Student: A lone tyrosine near the target's C-terminus catches my eye, on a strand between an alanine and an arginine. The target is a YhcH/YjgK/YiaL family protein from a Planctomycetota bacterium: MILSTLADAHRSAGLHPLFPTVFAWLAAPPALPDGRHALAGDQLAVIVESGVTLPRSAKRLESHRRFIDIQVAVAGGEVMDWAPLAGLAEHTPYHAERDVGFWHDPSNLASVQVRPGWFTIFWPEDAHRPGLHLGSDPAAYRKLVFKIAI

The starting nanobody, numbered sequentially along its chain, is: QVQLQESGGGLVQAGGSLRLSCTASGRPFSTLDFGWFRQAPGKDREFVAAILSSGSRLDNAGSVKGRFTISRDNAKNTVYLQMNSLKPEDTAVYYCAAWDFSWAIGYEVKFYWGQGTQVTVSS

This is the structural model for those sequences.
Amino acid sequence: MILSTLADAHRSAGLHPLFPTVFAWLAAPPALPDGRHALAGDQLAVIVESGVTLPRSAKRLESHRRFIDIQVAVAGGEVMDWAPLAGLAEHTPYHAERDVGFWHDPSNLASVQVRPGWFTIFWPEDAHRPGLHLGSDPAAYRKLVFKIAI
Amino acid sequence: QVQLQESGGGLVQAGGSLRLSCTASGRPFSTLDFGWFRQAPGKDREFVAAILSSGSRLDNAGSVKGRFTISRDNAKNTVYLQMNSLKPEDTAVYYCAAWDFSWAIGYEVKFYWGQGTQVTVSS
């Protein structure tokens, strides 16, 4: 798992052949409607996501198998929980068509704030719970979720 | 700069239906995103549903999935919440909110809130 700022994105660009393409795209992002947009065949897509934060109790830890996530906060902020996938108890079996599985909470997990201009990177080994309140009140956010084929 | 006025609240029996309305002024309606939120006594404010300027809809699937439908009428500057199959746990003050987004990375989102309308569901 990585948490960084777009100003320091160059430090992460060498971790996958398509990451330089993602960070170049972010230098001048076009205005796109919400939803999934292919950027390079089936290897790279961006999801434009507008949402409202939820309490931790409303969501579960999730993981993916086929794609790496780069999640970029555009407007508003969120809290994300993180735990290593190894040793988690399965809640919902992996669903291949959605590329998602869900997990019970461990006794310990990390929580991070993600503010506009920051990004996270999640590999398949990174269980995560995005879209959580910063405080007790709901807040609106817009983010970009890049899906990069393993 | 955005003024919101809710209406349509009231007393209803469990299993019943209500439609809430929210009129907006102060900024071009078609450029705004809207949401419905609720707060029961002693509870935190809860997201219910949102409708984006694009017409895309979001809901809190865990609490209201399949029962509540948000819509907007840009010609009337009005947002609606259709509430069906009401339960006593839906009793709350319901708030309309508006916000906008920017593609400029670093934008801080601000909600504009209405005054709220009471919904009471009796068993």

Tutor: That tyrosine is the target's Y141, and its ring offers both a nonpolar face and a hydroxyl. Every structure and binding effect we discuss is computed, with none measured at the bench. Each mutant is compared with the incumbent, the best design so far.

Student: What does S102T+V109G do in the binder's CDR3?

Tutor: Predicted affinity falls. The pair adds a methyl at one position and removes a side chain at the other. Neither the start nor the mutant docks reliably, so I cannot apportion the blame.

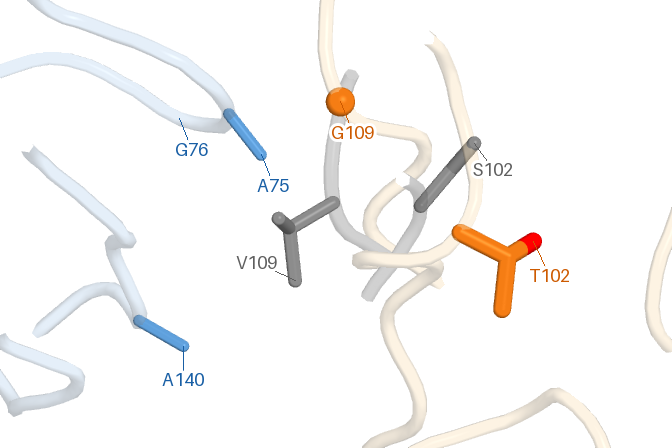
S102T+V109G near target A75, G76 and A140, with old side chains gray, new ones orange and target residues blue. Throughout, dashed lines are the polar contacts of just the one model drawn; the text goes by what most predictions agree on, which may be fewer bonds.

Student: And L52D, in CDR2?

Tutor: It is inferior by the score. A nonpolar side chain becomes charged, but with both placements uncertain, no contact accounts for the loss.

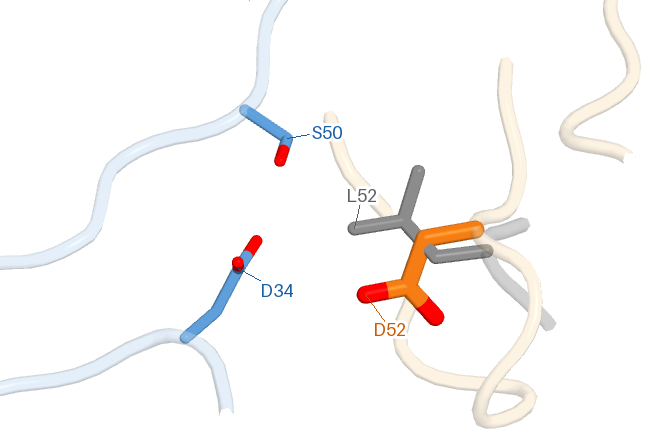
L52D beside target D34 and S50.

Student: What about Y107D, in CDR3?

Tutor: Predicted affinity is lower. A small acid replaces the aromatic ring, and the binding mode remains unsettled.

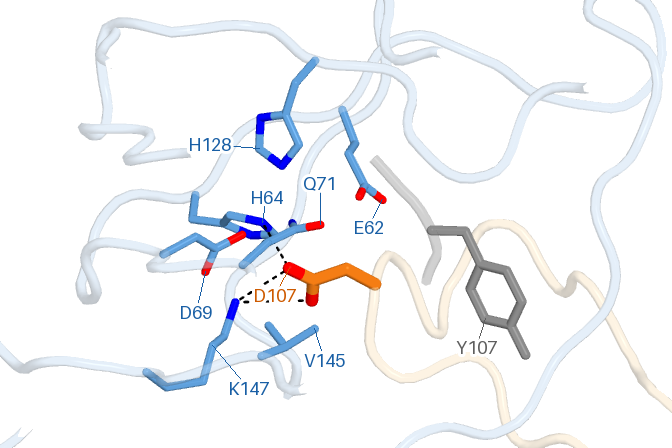
Y107D near target E62, H64, D69 and K147, with the old binder overlaid on the new pose.

Student: Suppose we shrink a CDR3 residue with W99V?

Tutor: That is predicted to diminish binding. Valine offers far less surface than tryptophan, though there is no dependable interface to interpret.

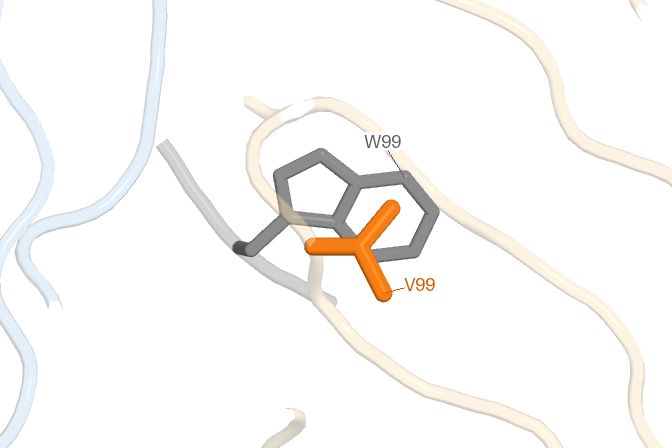
W99V with the old binder overlaid on the new pose and no target residue close enough to draw.

Student: Or enlarge one, with E108W?

Tutor: Predicted affinity falls. The loop trades a charge for bulk and still finds no clear position on the target.

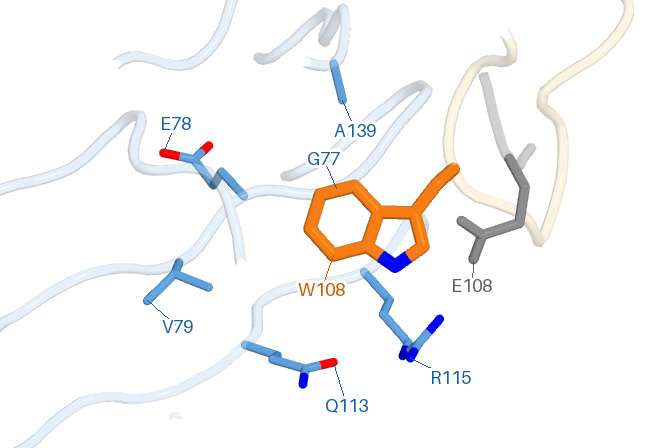
E108W near target E78, V79, Q113 and R115, with the old binder overlaid on the new pose.

Student: How does A50P fare in CDR2?

Tutor: It is inferior by the score. Proline restricts the backbone and removes an amide hydrogen, but the docking is too doubtful to establish a cause. The start remains the incumbent.

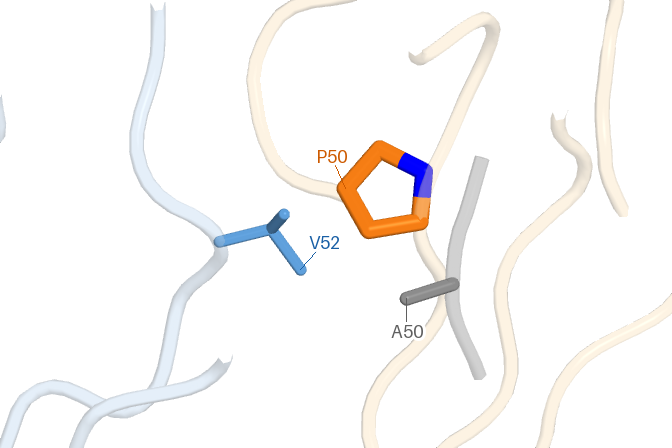
A50P near target V52.

Student: And L58F, also in CDR2?

Tutor: Predicted affinity rises sharply, and this mutant becomes the incumbent. Where the leucine version has no trustworthy placement, F58 lies against the target strand at S50, G51 and V52. Glycine has no side chain, so it plausibly leaves a flat stretch that suits an aromatic ring.

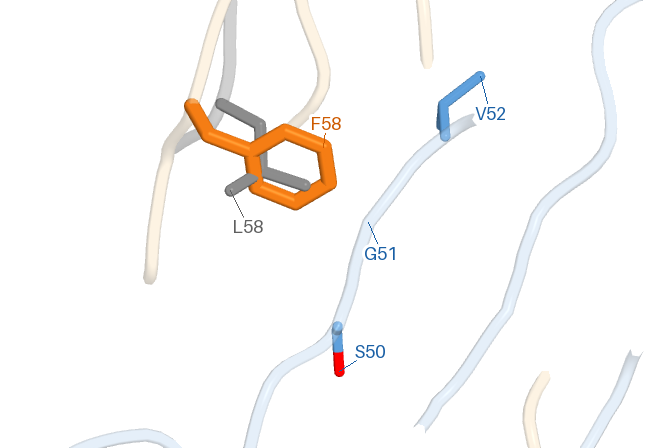
L58F against target S50, G51 and V52.

Student: What does V109L do on that background?

Tutor: Predicted affinity is far lower. The binder's V109 rests on target A75, and with leucine the whole pose becomes uncertain. Both side chains are nonpolar, so I suspect the longer one simply fits badly.

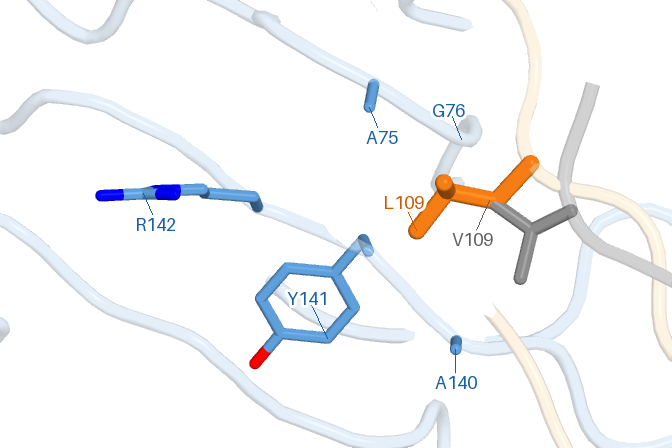
V109L near target A75, G76, A140, Y141 and R142.

Student: How about W103R, in CDR3?

Tutor: It is predicted to diminish binding greatly. The tryptophan packs against target V74, whereas arginine keeps no lasting contact, although binder F101 picks up target A75. A flexible, charged chain is probably a poor cover for that nonpolar surface.

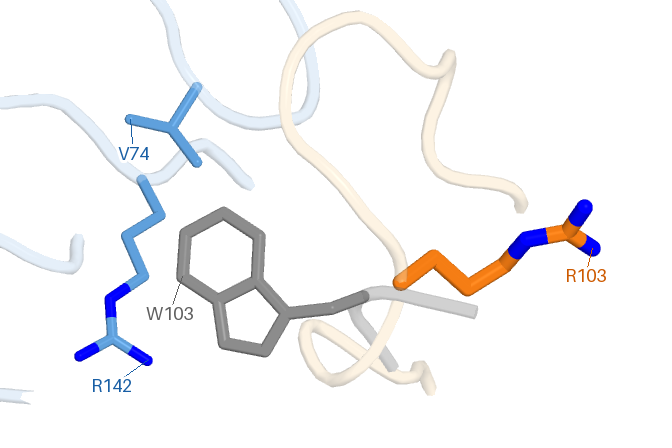
W103R near target V74 and R142.

Student: And F101W, in the same loop?

Tutor: Predicted affinity falls steeply. F101 sits on the target's A140, Y141 and R142. Tryptophan keeps all three and adds A75, while binder G106 gains a backbone hydrogen bond to target V74. Those contacts do not explain the loss, though the larger ring may strain the fit.

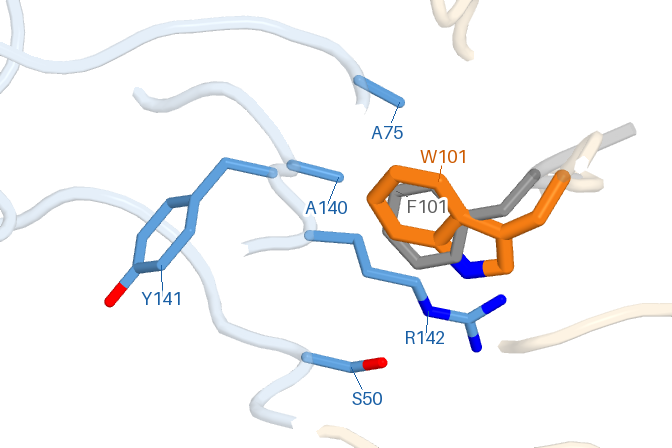
F101W among target S50, A75, A140, Y141 and R142.

Student: What happens with S56R+Y107T, spanning CDR2 and CDR3?

Tutor: Predicted affinity is higher, so both enter the incumbent. S56 has no steady partner, whereas R56 forms a salt bridge with target D34 and a hydrogen bond to the backbone of target S50. T107 gives up the tyrosine's packing on target P116, keeps the backbone bond to G76 and adds one to V74.

Elsewhere, binder W103 reaches target L32, I105 packs on target V74, and G106 bonds to that valine's backbone, while binder L52 leaves target S50. Threonine favors extended backbones and may help CDR3 pair with the target strand, but this mutant cannot separate the two substitutions.

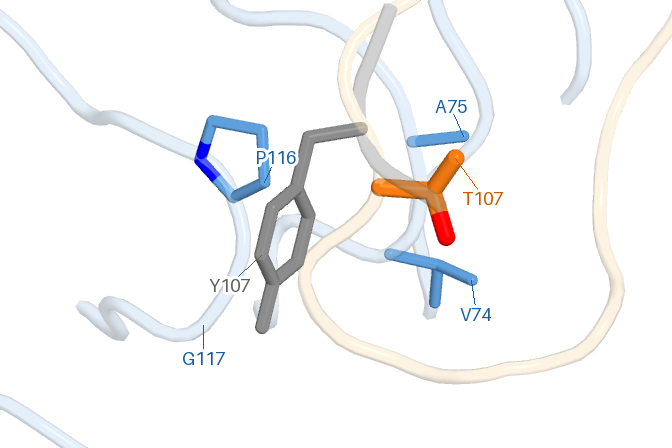
Y107T beside target V74, A75, P116 and G117.

Student: And F111M, toward the end of CDR3?

Tutor: It is predicted to boost binding and is carried forward. Phenylalanine touches target A139 and A140, methionine only A140. However, the binder's framework R45 now packs on target D137 and P138, and binder L52 returns to target S50. Perhaps the slimmer, flexible side chain lets the surrounding surfaces settle together.

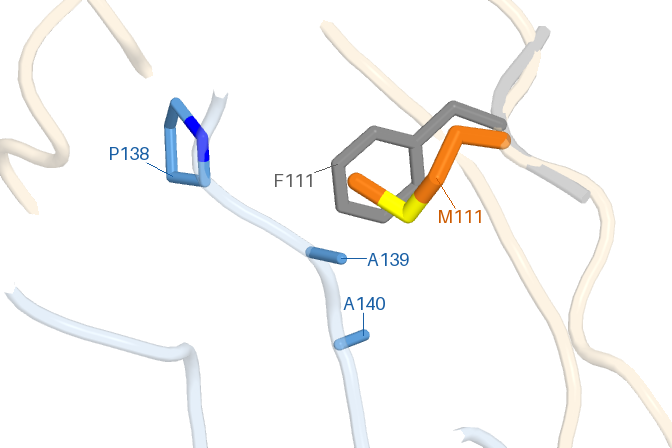
F111M near target P138, A139 and A140.

Student: What does S102R do?

Tutor: Predicted affinity is essentially unchanged, and the incumbent stays. The serine only grazes target V74 and A75, and arginine holds no persistent contact, while binder F101 gains target A75. This position seems to contribute little.

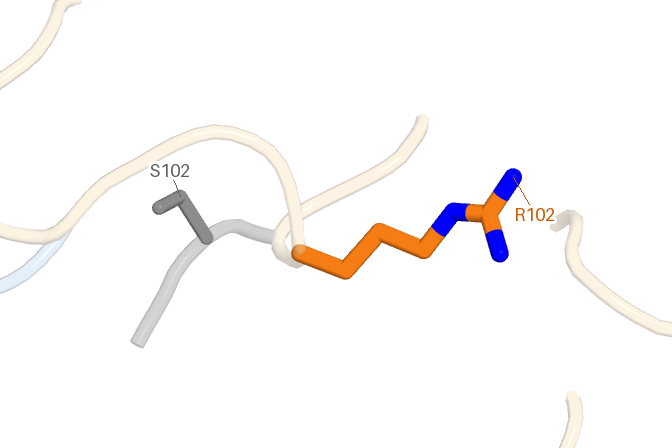
S102R, with no target residue close enough to draw.

Student: And V109Q?

Tutor: It is far inferior by the score. V109 nestles against target A75 and G76, and glutamine leaves no reliable pose. Leucine and glutamine differ in polarity but both reach farther than valine, which suggests that space is tight here.

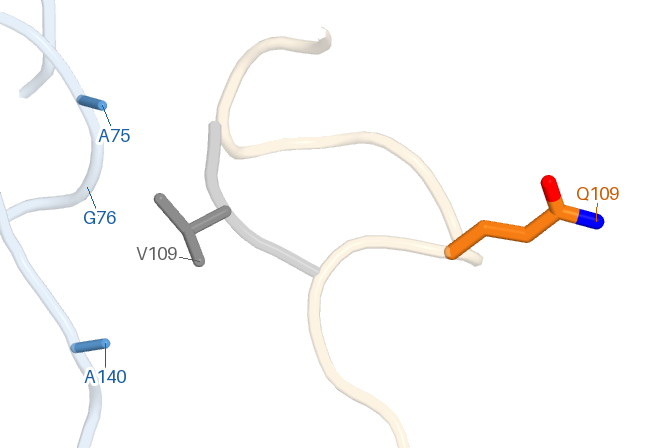
V109Q near target A75, G76 and A140, with the mutant overlaid on the earlier design's pose.

Student: How does R56G turn out?

Tutor: Predicted affinity holds about level, so the incumbent keeps R56. Glycine loses both the salt bridge to target D34 and the bond to target S50, at no clear cost. Charge pairs often gain little because they compete with water. This hints that Y107T supplies the benefit of the earlier pair, though it is never tested alone.

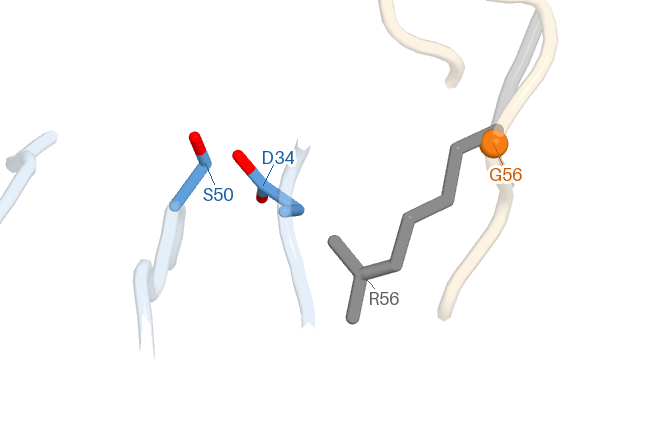
R56G near target D34 and S50.

Student: What about G106S, in CDR3?

Tutor: Predicted affinity falls. Serine keeps the backbone bond to target V74, and binder F101 gains target A75, but the neighbors suffer. I105 leaves target P29, T107 loses its bond to target V74, and E108 loses its salt bridge with target R115. Glycine probably permits a backbone shape or close approach that serine disturbs.

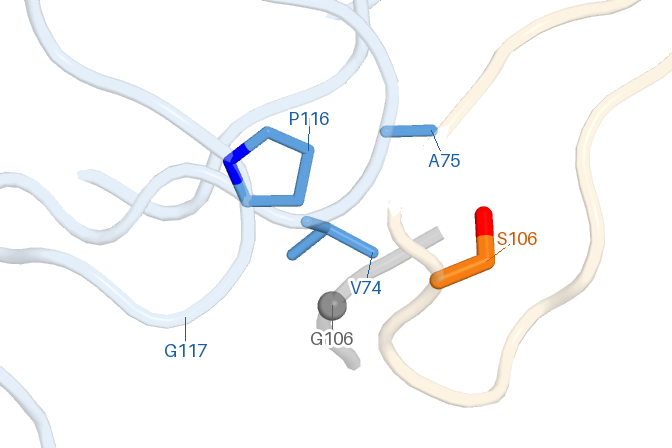
G106S beside target V74, A75, P116 and G117.

Student: Which design comes out best overall?

Tutor: The one carrying S56R+L58F+Y107T+F111M. Its predicted affinity is far higher than the start's, and its interface is modelled with confidence: QVQLQESGGGLVQAGGSLRLSCTASGRPFSTLDFGWFRQAPGKDREFVAAILSSGRRFDNAGSVKGRFTISRDNAKNTVYLQMNSLKPEDTAVYYCAAWDFSWAIGTEVKMYWGQGTQVTVSS

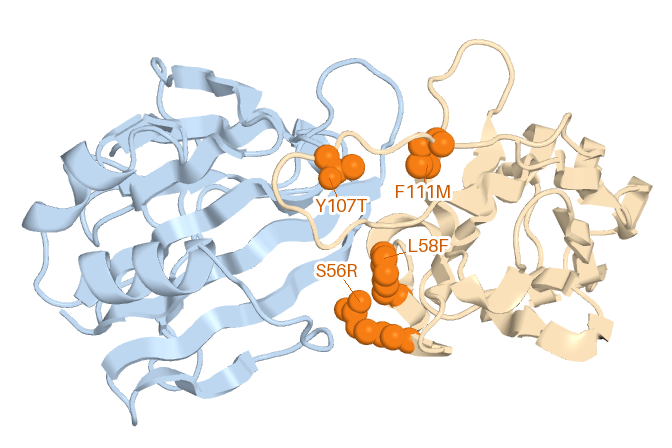
The final complex, with the target pale blue, the binder pale orange and the side chains that differ from the start as orange spheres.

Student: So what does this target want from a binder?

Tutor: The predictions favor nonpolar cover for its strands, together with backbone pairing. The phenylalanine at binder position 58 lies across target S50 to V52, with binder F37, F47 and W99 also gathered around that valine. In CDR3, they favor phenylalanine at 101 against target A140 to R142, tryptophan at 103 by target A31, L32 and R142, and compact valine at 109 over target A75 and G76. Glycine at 106 and threonine at 107 bond to the target backbone at V74 and G76, and flexible methionine at 111 suits target A140.

Binder positions 56 and 102 look tolerant. The predictions argue against longer side chains at 109, a bigger ring at 101, arginine at 103 and serine at 106, and they favor a good fit over simply adding contacts.